Biochemist: The target is a bacterial DUF6504 domain-containing protein.

Target sequence: MDYEKIDVVCHSGYRANERPVAFVHQGRGWEVREIIDRWCEGSLDSTRPEINYFKVRTQEGRVFLLRYLSLFDAWSVHVP

Starting nanobody, numbered sequentially along the chain: QVQLQESGGGLVQAGGSLRLSCVASGRLSSNSINVWFRQAPGKERKFVAAITSLGIFYAESVKGRFTISRDNAKNTVHLQMNSLKPEDTAVYYCHSRDKGTRRDYWGKGTQVTVSS

In silico complex, binder last:
Amino acid sequence: MDYEKIDVVCHSGYRANERPVAFVHQGRGWEVREIIDRWCEGSLDSTRPEINYFKVRTQEGRVFLLRYLSLFDAWSVHVP
Amino acid sequence: QVQLQESGGGLVQAGGSLRLSCVASGRLSSNSINVWFRQAPGKERKFVAAITSLGIFYAESVKGRFTISRDNAKNTVHLQMNSLKPEDTAVYYCHSRDKGTRRDYWGKGTQVTVSS
């Protein structure tokens, strides 16, 4: 399984999914310290939903890859 | 359309307690994400506590001292703040995200001031 569903708290300007600041994974909360990298797929591809990726570092120093599927308003985290 | 209004802020001495309330003008979905943020002068708005569909969690700085809860019958979200410290001084904002419509709602904030 490459990704697991999470709930994400975003620090919004115009949109709630603009910048993740915290998320819940497997019953544990993680606070985001910084976004290391961000990219997007499928914004011009009518056969694929837009997917936004966020590589984040938590307050504990752990690194996670989060993704947001805008069509479904759904967040997930990569699991190795 | 939902409108949020915070209350319960004020001045309190260190070690004291306050209970913040956030009342929604419309019905909050049981699946909505409800969040408290706070903003100290000159700083970014920071996450404090959240109720999500997958659980409740807190910023490390407030764990064990703050408790978030939701009363769906009263359309209200609470933040119980115990063992308050001067560094908790901030404007506290209530936030709600309706996952179905992707709409975000913000309160105007309530001031919490903790004196030493």

Structural biologist: The structures and binding effects, however plausible, are all computed rather than measured.

Biochemist: In the first trial, is binding better after p.Gly55Val in the binder's CDR2, or not?

Structural biologist: Better, by prediction. Glycine only grazes the target's Val24, whereas valine rests against Val24 and Gly27. The pose also shifts: CDR3 gains contacts with the target's Tyr14, while CDR2 loses some with Asp7, so the benefit may not be purely local. This variant becomes the reference.

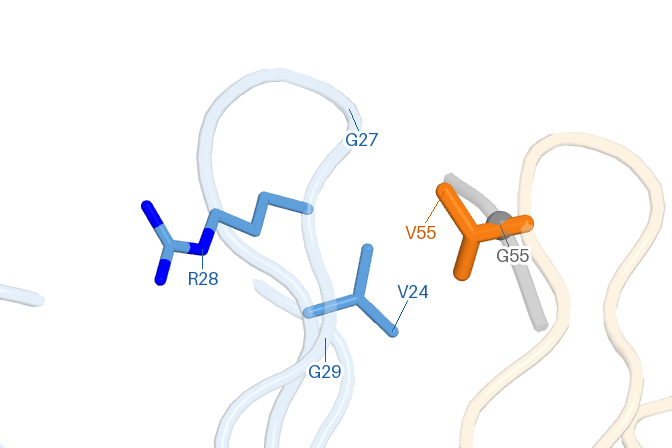
p.Gly55Val near target Val24 and Gly27, with the old binder overlaid on the new pose, the old residue gray, the new orange and target residues blue. Here and below, any dashes link polar atoms that lie close in one sampled model; the text goes by what most predictions agree on, which may be fewer bonds.

Biochemist: Is it a worse binder than the reference with p.Thr52Ser and p.Phe57Arg in CDR2, plus p.Asp104Glu in CDR3?

Structural biologist: Yes, predicted binding is far worse. Phe57 lay against the target's Ala22, Val24, Gly29 and Trp30, Asp104 engaged Tyr14, and Thr52 brushed Val24. The variant has no reliable pose. Charged arginine may suit that largely nonpolar patch poorly, but the three substitutions can't be separated.

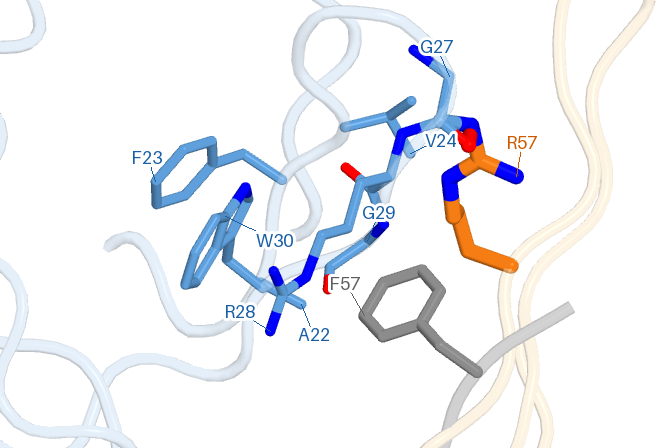
p.Phe57Arg near target Ala22, Val24, Gly29 and Trp30.

Biochemist: Would you expect p.Leu54Arg, p.Ile56Thr and p.Phe57Val, all in CDR2, to loosen the hold?

Structural biologist: No, the modelled hold tightens. Positions 54 and 56 have no stable target contact before or after. Val57 keeps only the target's Gly29 and Trp30, but the binder's framework Phe47 gains Val9 and Val21. Perhaps a smaller residue at 57 lets that face settle closer. All three pass into the new reference.

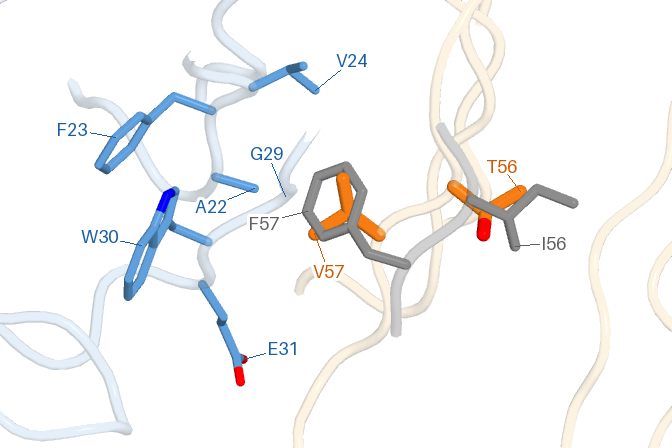
p.Phe57Val and p.Ile56Thr near target Ala22, Val24, Gly29 and Trp30.

Biochemist: Does the variant with p.Arg54Leu and p.Val55Gly, restoring both starting residues, hold on more tightly?

Structural biologist: Seemingly yes, in the predictions. Position 55 gives up its packing against the target's Val24, Gly27 and Arg28. But where Arg54 had no lasting partner, Leu54 nestles against Ile6, Asp7 and Val24 and forms a backbone hydrogen bond with Gly27. The binder's Thr52 also hydrogen-bonds to Asp7, and Val57 reaches Ala22 and Val24. Flexible glycine may let the loop seat its leucine. This is now the reference.

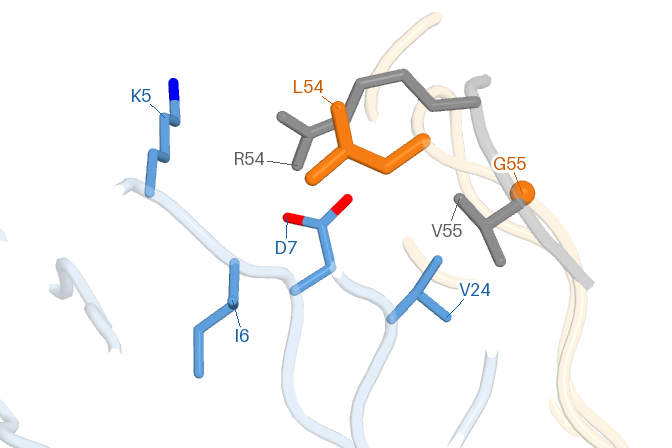
p.Arg54Leu and p.Val55Gly near target Ile6, Asp7 and Val24, with the old binder overlaid on the new pose.

Biochemist: Is complex formation favoured or disfavoured by p.Gly55Arg?

Structural biologist: Strongly disfavoured, the predictions say. Arginine leans on the target's Val24 and Gly27, which is more than glycine does. However, the binder's Leu54 loses Ile6 and Asp7, and Thr52 loses its hydrogen bond to Asp7. In this reference, the added contact appears to cost more than it brings.

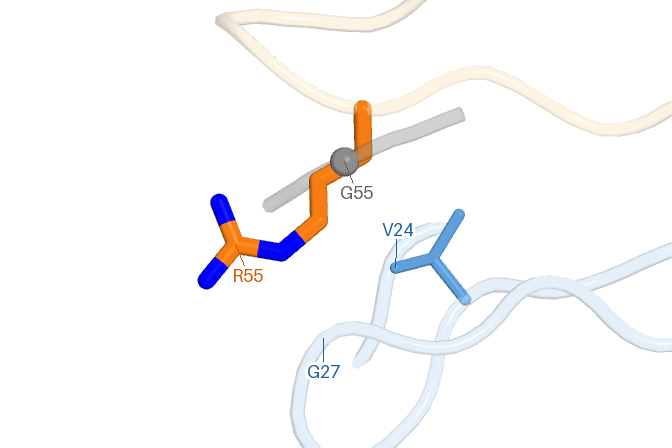
p.Gly55Arg beside target Val24 and Gly27.

Biochemist: Does binding improve with p.Ile33Glu in CDR1, together with p.Thr52Asn and p.Leu54Tyr?

Structural biologist: No, it's predicted to be much worse. Ile33 lay against the target's Asp7; glutamate reaches Val9 but brings a negative charge near that aspartate. Asn52 lacks threonine's hydrogen bond to Asp7. Tyr54 keeps leucine's packing partners but loses the backbone bond to Gly27. Repulsion and lost hydrogen bonds could both contribute.

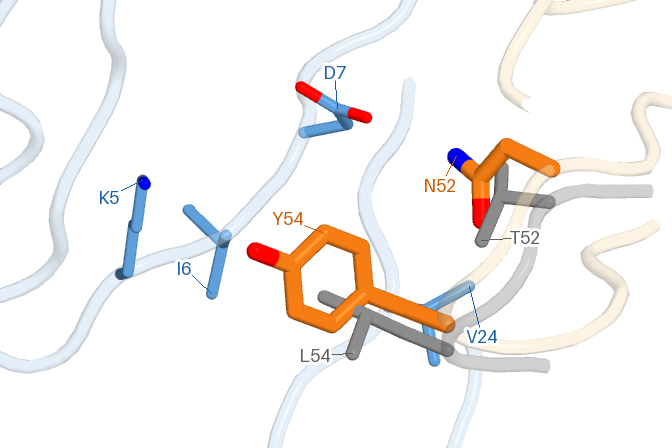
p.Leu54Tyr and p.Thr52Asn near target Ile6, Asp7 and Val24.

Biochemist: Does p.Arg102Tyr in CDR3 make it a worse binder than the reference?

Structural biologist: No, computed binding is about the same. Both residues hydrogen-bond to the backbone of the target's Ser70 and Leu71 and lie against Asp73. Tyrosine adds hydrogen bonds with Asp73 to no net benefit. A positive charge seems dispensable here, and the reference stays.

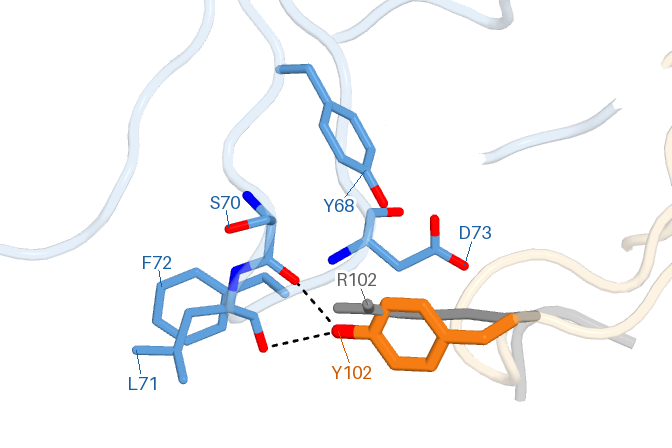
p.Arg102Tyr beside target Ser70, Leu71 and Asp73.

Biochemist: Would you expect p.Gly55Ser to loosen the hold?

Structural biologist: Yes, it loosens in the prediction. Unlike glycine, serine sits snugly against the target's Val24 and Gly27 and hydrogen-bonds to the Gly27 backbone. Yet the binder's Leu54 comes away from Ile6, Asp7 and Val24. Even a small side chain seems enough to unseat this neighbour.

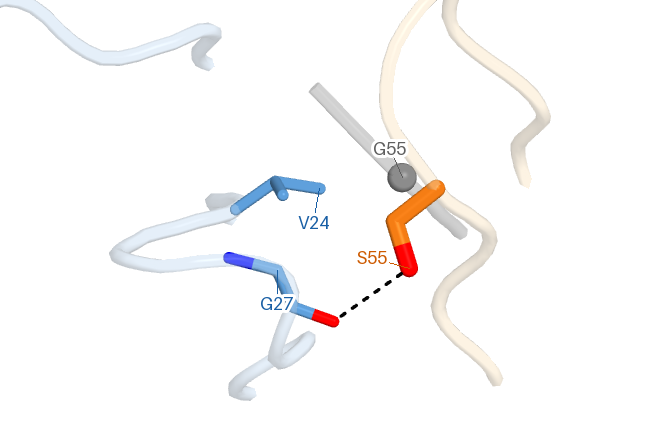
p.Gly55Ser beside target Val24 and Gly27.

Biochemist: Does the variant with p.Gly55Ile and p.Thr56Asp grip more tightly?

Structural biologist: Seemingly not; its predicted grip loosens greatly. Ile55 covers the target's Val24, Gly27 and Arg28, while Asp56 loses threonine's light touch on Val24, Arg28 and Gly29. The binder's Ser53 gains a hydrogen bond to Asp7, but Thr52 loses its own, and Leu54 leaves Ile6 and Asp7. That resembles the Arg55 variant, though the aspartate may share the blame.

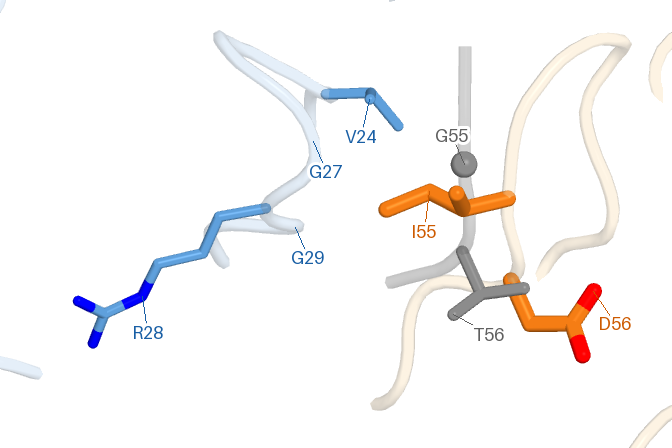
p.Gly55Ile and p.Thr56Asp near target Val24, Gly27, Arg28 and Gly29.

Biochemist: Is complex formation favoured or disfavoured by p.Ile33Val and p.Leu54Arg with p.Lys99Tyr in CDR3?

Structural biologist: Neither; it's predicted to be about the same. Val33 only skims the target's Asp7. Tyr99 gives up lysine's salt bridge to Asp7, contacting Asp73 and hydrogen-bonding to Trp75 and the Val8 backbone instead. Arg54 trades leucine's nonpolar contacts for a salt bridge to Asp7, though it sits near the like-charged Lys5, as Lys99 did. Gains and losses may cancel, and none is kept.

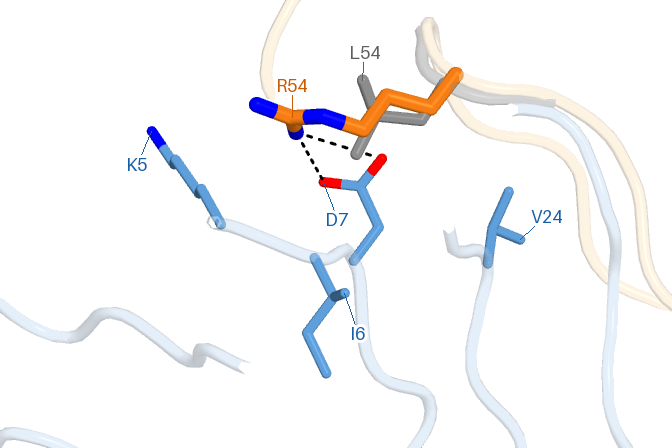
p.Leu54Arg near target Lys5, Ile6, Asp7 and Val24.

Biochemist: Is binding better after p.Asp104Ser, or not?

Structural biologist: Not better; the prediction is essentially unchanged. In this reference Asp104 merely brushes the target's Ala16, and serine has no consistent contact, so there is probably little to lose.

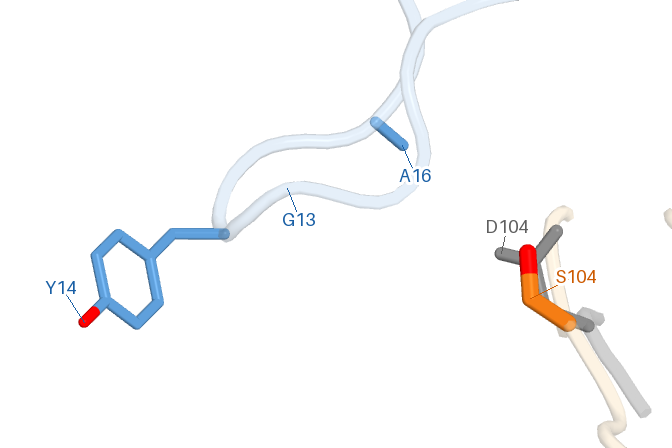
p.Asp104Ser near target Gly13, Tyr14 and Ala16.

Biochemist: Is it a worse binder than the reference after p.Thr52Asn and p.Val57Ala?

Structural biologist: Yes, far worse as modelled. Asn52 retains a hydrogen bond to the target's Asp7 but shifts its packing to Val24. Ala57 keeps Gly29 and loses Ala22, Val24 and Trp30. The binder's Thr56 gains a backbone bond to Gly29, but Leu54 loses its packing. Alanine may be too small for the patch, although asparagine could also disturb the loop.

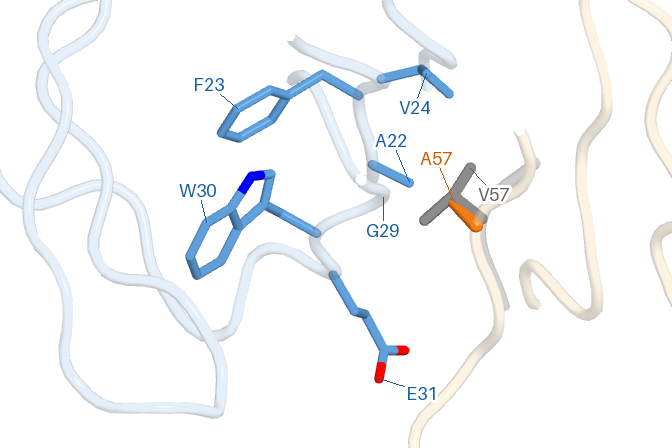
p.Val57Ala near target Ala22, Val24, Gly29 and Trp30.

Biochemist: Would you expect p.Tyr58Arg in CDR2 to loosen the hold?

Structural biologist: No, the computed hold hardly changes. Both residues make only glancing contact with the target's Glu31. Arginine forms no salt bridge with it, presumably because this position is too peripheral.

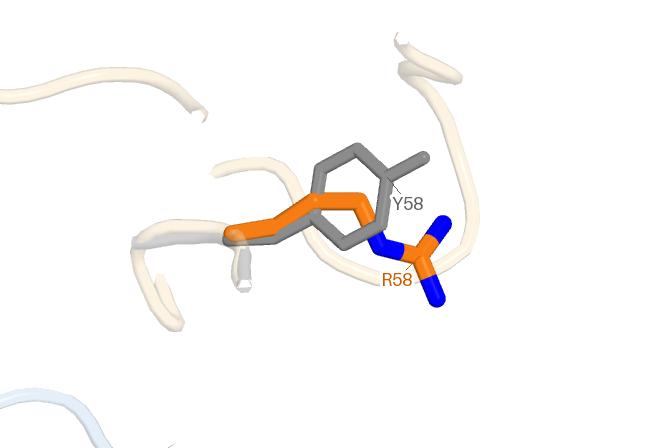
p.Tyr58Arg, with no target residue close enough to be drawn.

Biochemist: Does the variant with p.Arg102Leu and p.Asp104Ile hold on more tightly?

Structural biologist: Seemingly not; its predicted grip stays similar. Leu102 still lies against the target's Asp73 but lacks the hydrogen bonds to Ser70 and Leu71. Ile104 meets Tyr14, where aspartate just brushed Ala16. Either those bonds matter little or the new packing offsets their loss.

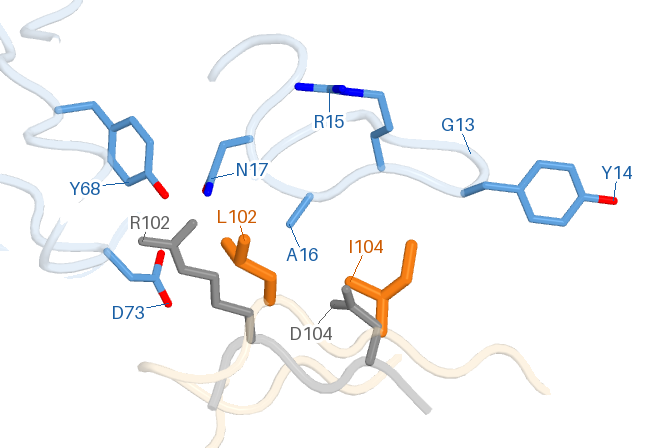
p.Arg102Leu and p.Asp104Ile near target Tyr14, Ala16 and Asp73.

Biochemist: Do p.Leu54Gln and p.Gly55Thr favour or disfavour complex formation?

Structural biologist: They're predicted to disfavour it. Thr55 gains packing against the target's Val24, Gly27 and Arg28, but Gln54 keeps only Val24 of leucine's partners. The binder's Thr52 lets go of Asp7, and Val57 of Ala22. Either the polar glutamine or the loss of glycine could be responsible.

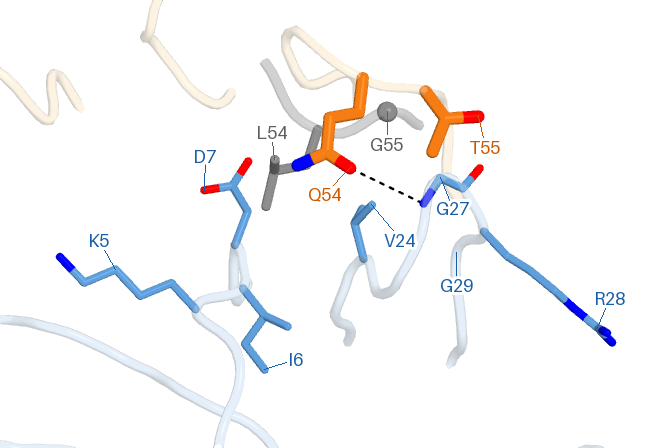
p.Leu54Gln and p.Gly55Thr near target Ile6, Asp7, Val24 and Gly27.

Biochemist: Is binding better with p.Thr56Ile and p.Val57Phe, plus p.Arg97Tyr in CDR3?

Structural biologist: No, it's predicted to be far worse. Ile56 loses threonine's faint contacts. Phe57 gains the target's Val9 and Phe23 but loses Trp30. Tyr97 moves from Ala16 to Tyr14 and replaces the salt bridge to Asp73 with a hydrogen bond. With contacts gained too, the size of the drop is hard to explain. CDR2 is back to its starting sequence, though, so the lost salt bridge needn't be the cause.

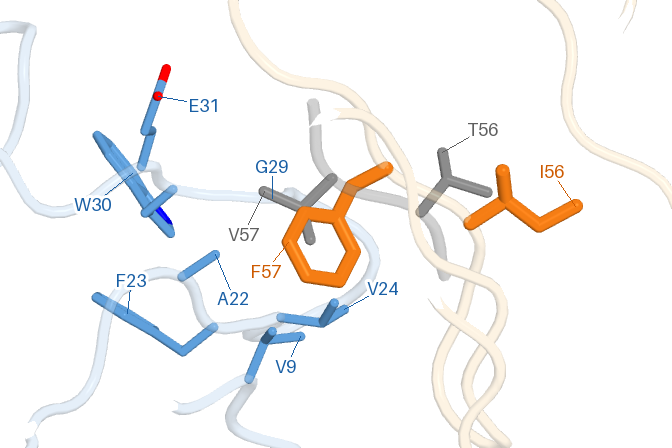
p.Val57Phe and p.Thr56Ile near target Val9, Ala22, Phe23, Val24 and Trp30.

Biochemist: Does p.Thr52His make it a worse binder than the reference?

Structural biologist: Yes, much worse by prediction. Histidine keeps threonine's hydrogen bond and packing with the target's Asp7 and adds Val24, but the binder's Leu54 loses its backbone bond to Gly27. The ring may crowd the loop, though that modest change doesn't fully account for the result.

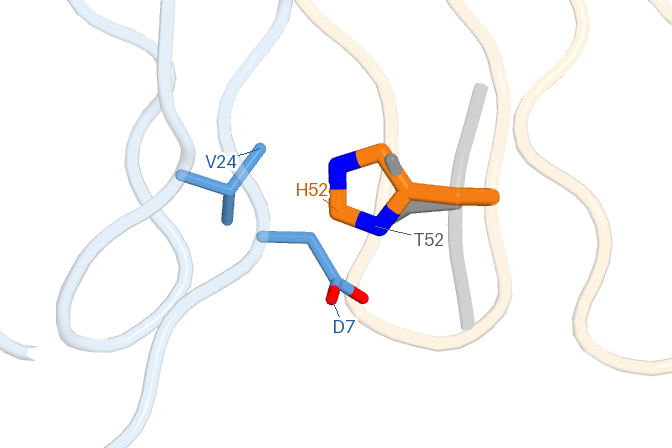
p.Thr52His beside target Asp7 and Val24.

Biochemist: Which design is best overall?

Structural biologist: The reference from the fourth trial, predicted to bind far better than the start, with a confidently modelled interface. Its only net substitutions are p.Ile56Thr and p.Phe57Val, whose separate contributions are unknown.

Final sequence: QVQLQESGGGLVQAGGSLRLSCVASGRLSSNSINVWFRQAPGKERKFVAAITSLGTVYAESVKGRFTISRDNAKNTVHLQMNSLKPEDTAVYYCHSRDKGTRRDYWGKGTQVTVSS

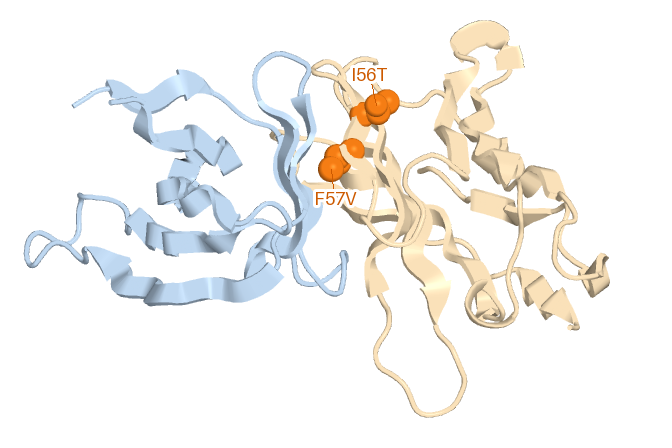
The final complex, with the target pale blue, the binder pale orange and the side chains of p.Ile56Thr and p.Phe57Val as orange spheres.

Biochemist: So what does this target want from a binder?

Structural biologist: The predictions favour a closely fitted CDR2 on the target's strands. That means compact Thr52 hydrogen-bonding to Asp7, nonpolar Leu54 against Ile6, Asp7 and Val24, and medium-sized Val57 over Ala22, Val24, Gly29 and Trp30, with Thr56 beside it. Glycine suits position 55 in this loop; valine helped in the starting design, but side chains there consistently accompany poorer seating of residue 54.

Around that core, the binder's Val35 and Phe47 cover the target's Val9, while Arg97 and Lys99 form salt bridges with Asp73 and Asp7, though Lys99 appears replaceable alongside other substitutions. Binder positions 58, 102 and 104 tolerate the changes tried. The predictions argue against bulk at 52 and against replacing Gly55 in the final loop. Less certainly, since these came in combinations, they discourage an acidic residue near the target's Asp7, and alanine, arginine or phenylalanine at binder position 57.